User: The target is a DDE-type integrase/transposase/recombinase from Bacilli, possibly just one domain.

Target sequence: MPYKVFLTDITYLPYGSGQWAYLSAVKDGATGEIVAHHFSTSLKINLVYETLDKLNDVIKDMPLMDRYIHSDQGVHYTYPVFQEKVKDMGLFQSMSRRRNC

Starting nanobody, numbered sequentially like the target: EVQLQASGGGFVQPGGSLRLSCAASGYTGSLLIVGWFRQAPGKEREFVSAIIKFGGGETYYADSVKGRFTISRDNSKNTVYLQMNSLRAEDTATYYCAPGVYRGGYGLSGEYDYWGQGTQVTVSS

Advisor: All structures and binding effects here are computed, not measured, and may be mistaken.

User: The first trial combines Ile33→Val in CDR1 with Val101→Asp in CDR3. Ile33 packs against target Leu13 and Phe39, while Val101 grazes target Thr11. What happens?

Advisor: The pair ranks worse, with no reliable pose, so the start remains the baseline. Shortening a hydrophobic contact or adding charge at the interface could each be responsible.

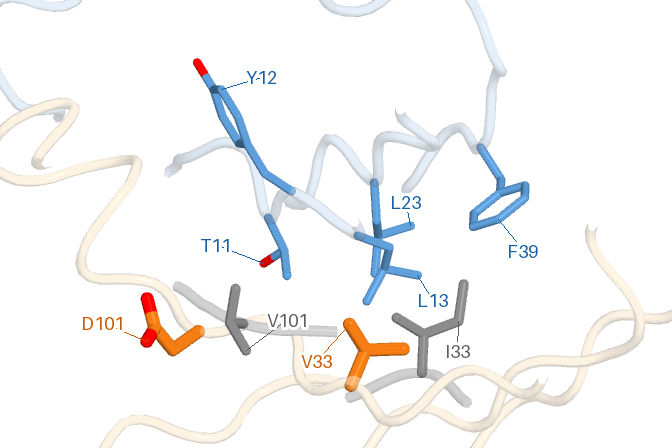
Ile33→Val and Val101→Asp near target Thr11, Leu13 and Phe39, with old side chains gray, new ones orange and target residues blue. These views use one predicted model apiece and draw its polar contacts as dashes; the discussion ignores those that don't recur across predictions.

User: What about Phe54→Asp in CDR2 with Arg103→Trp in CDR3? Phe54 rests on target Ile34, and Arg103 brushes target Ile10 and Tyr12.

Advisor: This is predicted to be deleterious and is dropped. The pose is uncertain; aspartate probably suits Ile34 poorly, though the bulky tryptophan may also matter.

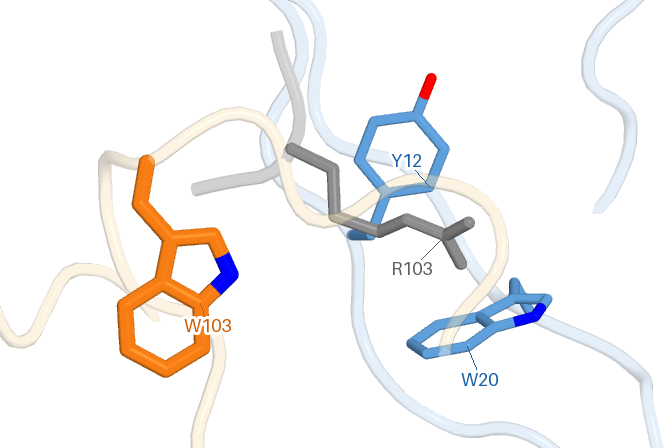
Arg103→Trp, overlaid on the earlier pose, near target Tyr12 and Trp20.

User: And Gly100→Arg with Arg103→Gly? Gly100, in CDR3, lightly touches target Thr11, Tyr12 and Leu13, beside Arg103's faint contacts.

Advisor: A weaker binder is expected, without a trustworthy pose, and the baseline stands. Position 100 may lack room for arginine, or Arg103 may be missed.

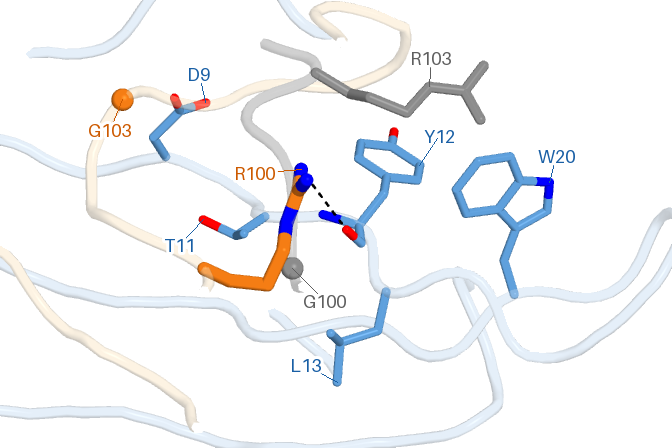
Gly100→Arg and Arg103→Gly near target Asp9, Thr11, Tyr12 and Leu13.

User: Next are Gly104→Lys and Gly105→Tyr in CDR3. Gly104 skims target Asp9, Ile10 and Tyr12; Gly105 has no stable contact.

Advisor: The design ranks better and becomes the baseline. Neither new residue holds a steady contact. Elsewhere, binder Val101 gains packing on target Tyr12 and binder Trp115 on target Tyr15, while binder Phe37 loses target Pro14. Replacing flexible glycines may help settle the loop.

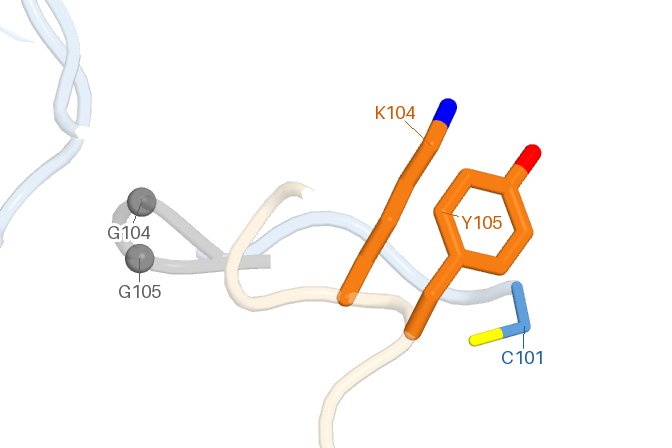
Gly104→Lys and Gly105→Tyr near target Cys101, with the old binder overlaid on the new pose.

User: How about Phe54→Val with Gly100→Phe? Phe54 now lies against target Leu23, Ile34 and His37, and Gly100 still grazes target residues 11 to 13.

Advisor: That ranks worse and is discarded. No dependable pose emerges, but valine may cover too little of the hydrophobic patch, or phenylalanine may crowd the target strand.

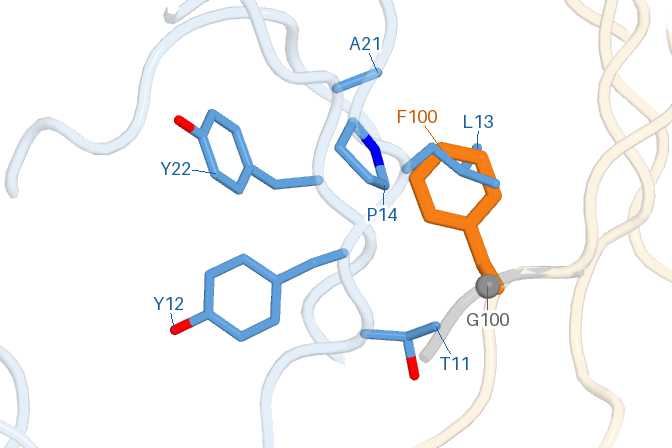
Gly100→Phe, overlaid on the earlier pose, near target Thr11, Tyr12, Leu13 and Pro14.

User: What of Tyr106→Gln and Tyr114→Ser in CDR3? These tyrosines pack on target Trp20 and Pro14, respectively.

Advisor: The change is predicted to be neutral, so the baseline stays. Both contacts fade, but binder Phe37 regains target Pro14, which may compensate. Neither ring seems essential.

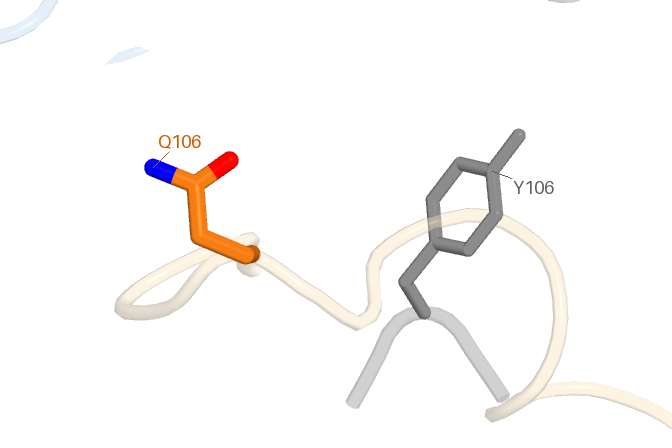
Tyr106→Gln, with the old binder overlaid on the new pose and no target residue near enough to draw.

User: Now take Tyr102→Arg and Leu108→Arg, also in CDR3. Tyr102 brushes target Asp9 through Tyr12, and Leu108 has no lasting contact.

Advisor: This is expected to be a stronger binder, and both edits carry forward. Arg102 only grazes target Tyr12 and Arg108 finds no steady partner, so the contacts leave the gain unexplained.

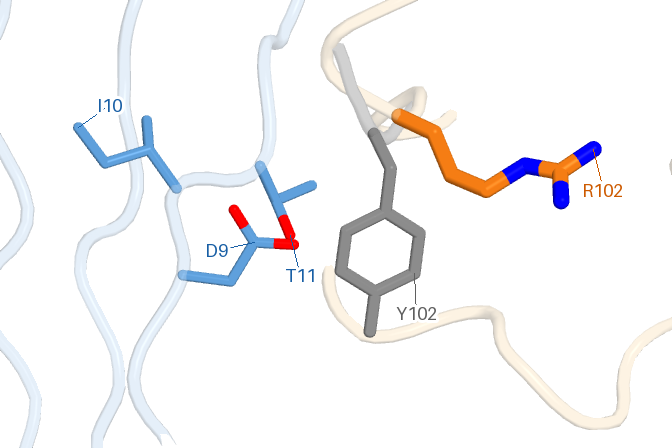
Tyr102→Arg near target Asp9, Ile10 and Thr11.

User: What if Leu32→Arg in CDR1 accompanies Arg102→Leu? Leu32 sits against target Leu23, while Arg102 just reaches target Tyr12.

Advisor: Together they rank worse and are not kept. Arg32 forms a salt bridge with target Asp9 but approaches the positive target Lys27, and Leu102 skims target Asp9 through Tyr12. Repulsion and lost hydrophobic packing may outweigh the bridge.

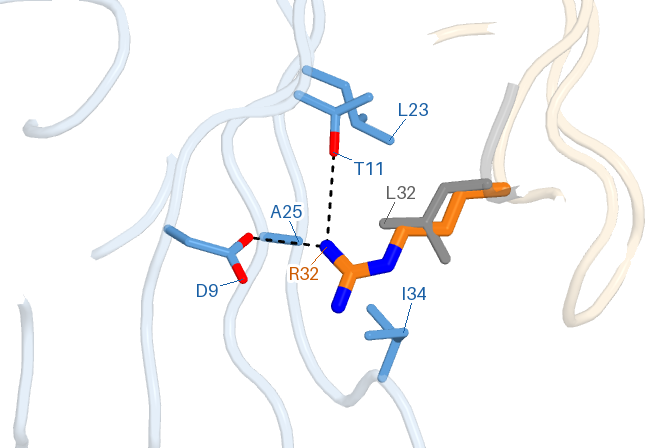
Leu32→Arg near target Asp9, Leu23 and Ile34.

User: And Ile33→Ser alone? Ile33 nestles among target Leu13, Leu23 and Phe39.

Advisor: It is predicted to be strongly deleterious, leaving the baseline unchanged. With no reliable pose, the reason is inferred: small, polar serine cannot fill this hydrophobic site. The earlier valine result fits a need for bulk.

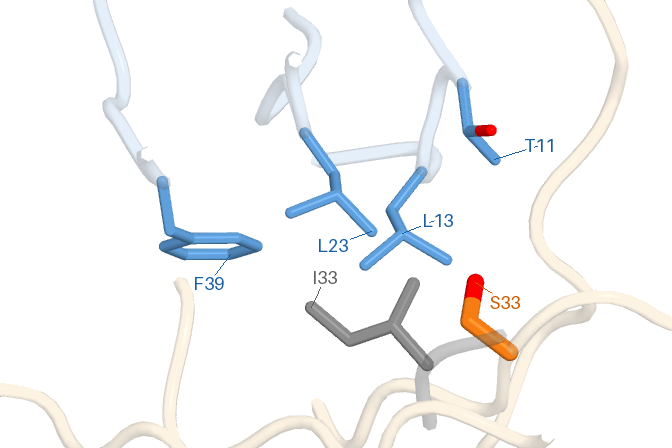
Ile33→Ser near target Leu13, Leu23 and Phe39.

User: How does Leu32→Phe fare, given that Leu32 contacts target Leu23?

Advisor: It ranks worse, so leucine stays. The ring packs on target Ile34 instead of Leu23, suggesting that shape matters here as well as hydrophobicity.

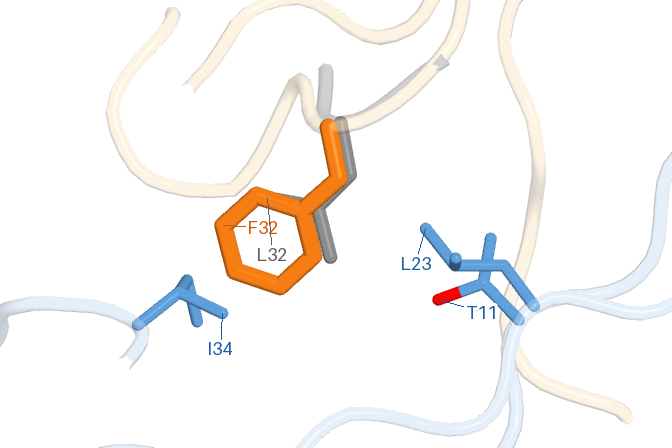
Leu32→Phe near target Thr11, Leu23 and Ile34.

User: Consider Leu32→Arg with Arg103→Leu. Leu32 contacts target Leu23, and Arg103 now packs on target Tyr12.

Advisor: The variant is expected to be a much weaker binder and is set aside. Its pose is uncertain and the edits cannot be separated, though charge on the Leu23 patch is a plausible cost.

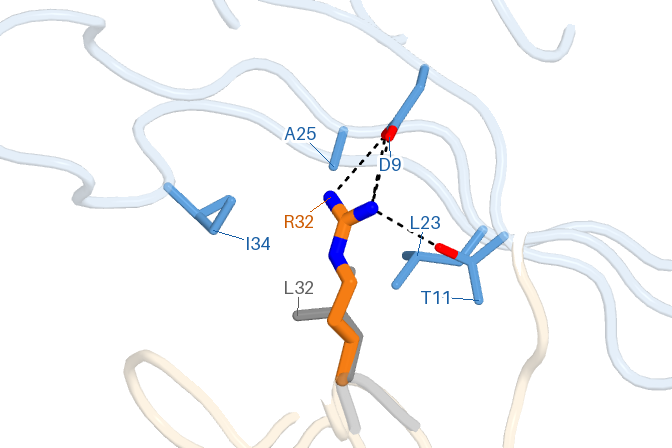
Leu32→Arg near target Asp9, Leu23 and Ile34.

User: What about Ile52→Met in CDR2 with Tyr106→Met? Ile52 touches target Leu23; Tyr106 lies against target Tyr12, Trp20 and Leu43.

Advisor: The pair is predicted to be beneficial and forms the new baseline. Met52 keeps target Leu23 and adds Phe39, while Met106 retains target Tyr12 and Trp20 but loses Leu43. Methionine's flexible reach may suit these surfaces, though neither edit can take sole credit.

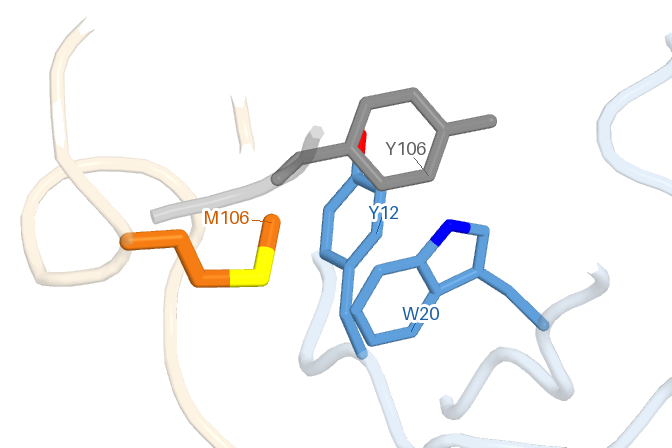
Tyr106→Met near target Tyr12 and Trp20, with the old binder overlaid on the new pose.

User: And Arg102→Leu by itself? Arg102 currently grazes target Asp9, Ile10 and Thr11.

Advisor: This ranks better and joins the baseline. Leu102 packs against target Asp9, so a snug fit may matter more here than opposite charge. That casts suspicion on Arg32 in their earlier pairing, although the baseline has since changed.

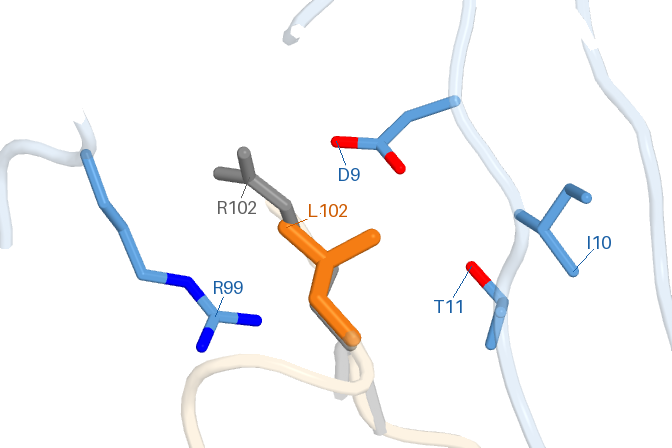
Arg102→Leu near target Asp9, Ile10, Thr11 and Arg99.

User: Next, Leu32→Arg with Met52→Ile. Leu32 now contacts target Leu23 and Ile34, and Met52 spans target Leu23 and Phe39.

Advisor: It ranks far worse, and neither edit is kept. Arg32 again pairs with target Asp9 close to Lys27, while Ile52 keeps target Leu23 but loses Phe39. Both edits probably thin the hydrophobic packing.

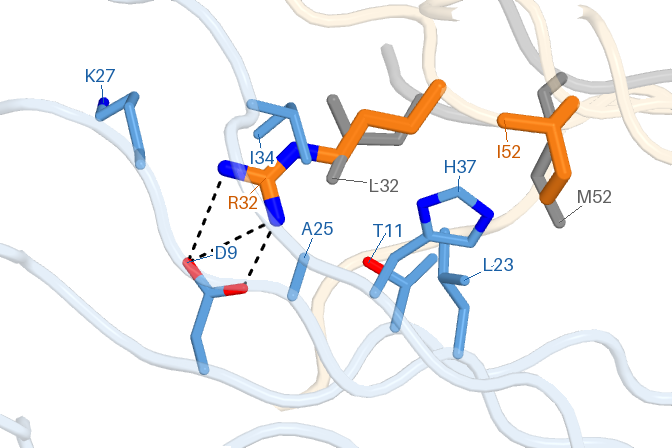
Leu32→Arg and Met52→Ile near target Asp9, Leu23, Lys27 and Ile34.

User: How do Leu32→Arg and Arg103→Leu fare on this baseline? Leu32 rests on target Leu23 and Ile34, and Arg103 on target Tyr12.

Advisor: They are predicted to be strongly deleterious, so the baseline holds. Arg32 again sits by target Asp9 and Lys27. Leu103 forms a backbone hydrogen bond with target Ile10 and packs on Ile10, Tyr12 and Leu43. Binder Val101 gains packing on target Tyr12, but binder Ile33 loses target Leu23 and binder Tyr112 loses target Trp20. Those losses may outweigh the gains.

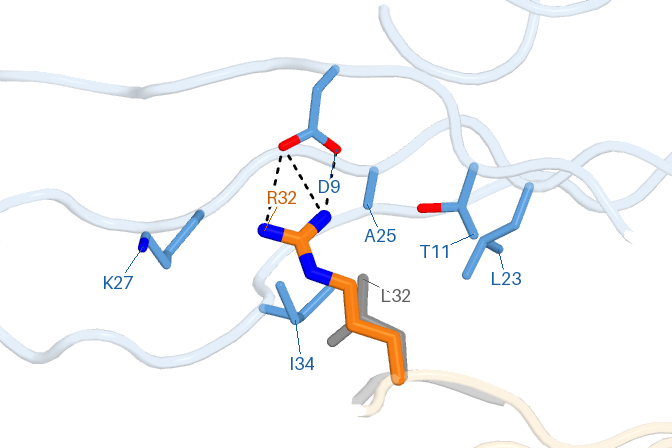
Leu32→Arg near target Asp9, Leu23, Lys27 and Ile34.

User: What does Arg103→Leu do alone, replacing the arginine on target Tyr12?

Advisor: A weaker binder is expected, and Arg103 stays. Leu103 makes the same backbone bond and packs on target Ile10, Tyr22 and Leu43. Binder Met52 gains target His37 and binder Val101 packs on target Tyr12, yet binder Ile33 again loses target Leu23, perhaps the decisive cost. The drop is smaller than with Arg32 present, indicating that Arg32 adds its own penalty.

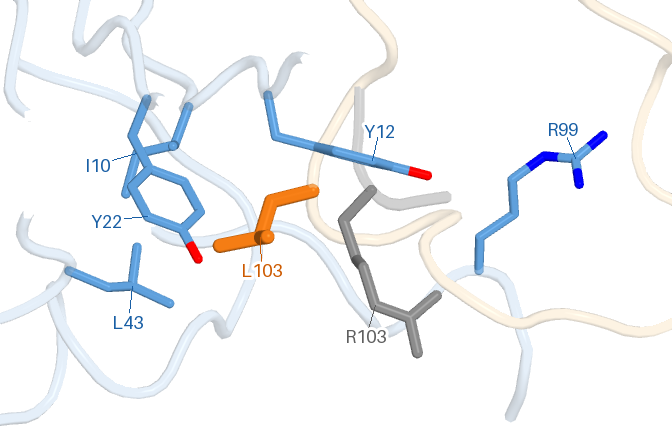
Arg103→Leu near target Ile10, Tyr12, Tyr22 and Leu43.

User: Which design is best overall, and what does this target want?

Advisor: The best carries Ile52→Met, Tyr102→Leu, Gly104→Lys, Gly105→Tyr, Tyr106→Met and Leu108→Arg. It ranks far better than the start, with a moderately confident predicted interface.

Its sequence: EVQLQASGGGFVQPGGSLRLSCAASGYTGSLLIVGWFRQAPGKEREFVSAIMKFGGGETYYADSVKGRFTISRDNSKNTVYLQMNSLRAEDTATYYCAPGVLRKYMGRSGEYDYWGQGTQVTVSS

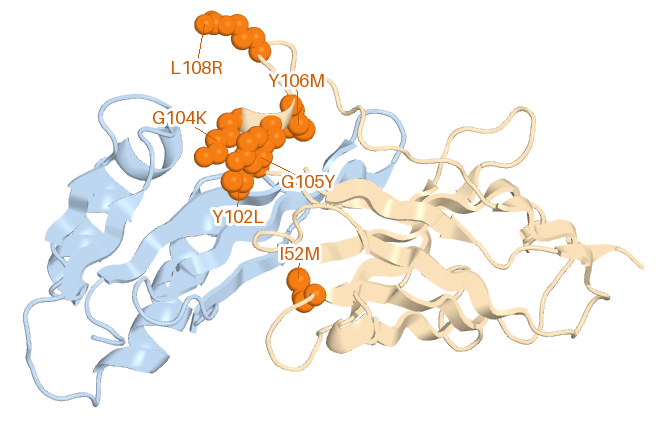
The final complex, target pale blue and binder pale orange, with side chains that differ from the start as orange spheres.

The predictions favor hydrophobic cover over target Leu13, Leu23, Ile34 and Phe39. On the binder, that means leucine at 32, isoleucine at 33 and, less certainly, methionine at 52 and phenylalanine at 54. Framework Phe37, Phe47 and Trp115 cover target Leu13 to Tyr15, while binder Glu44 and Glu58 hydrogen-bond to target Ser17 and His37.

In CDR3, they favor Leu102 against target Asp9 and Arg103 against target Tyr12, whose backbone bonds to binder Val101. Binder Met106 and Tyr112 pack on target Trp20, and binder Lys104 on target Arg99.

They argue against shrinking binder Ile33, putting arginine or phenylalanine at 32, or leucine at 103, even when new contacts appear. Bulk at 100 and smaller residues at 54 also look unfavorable, though these appear only in paired edits.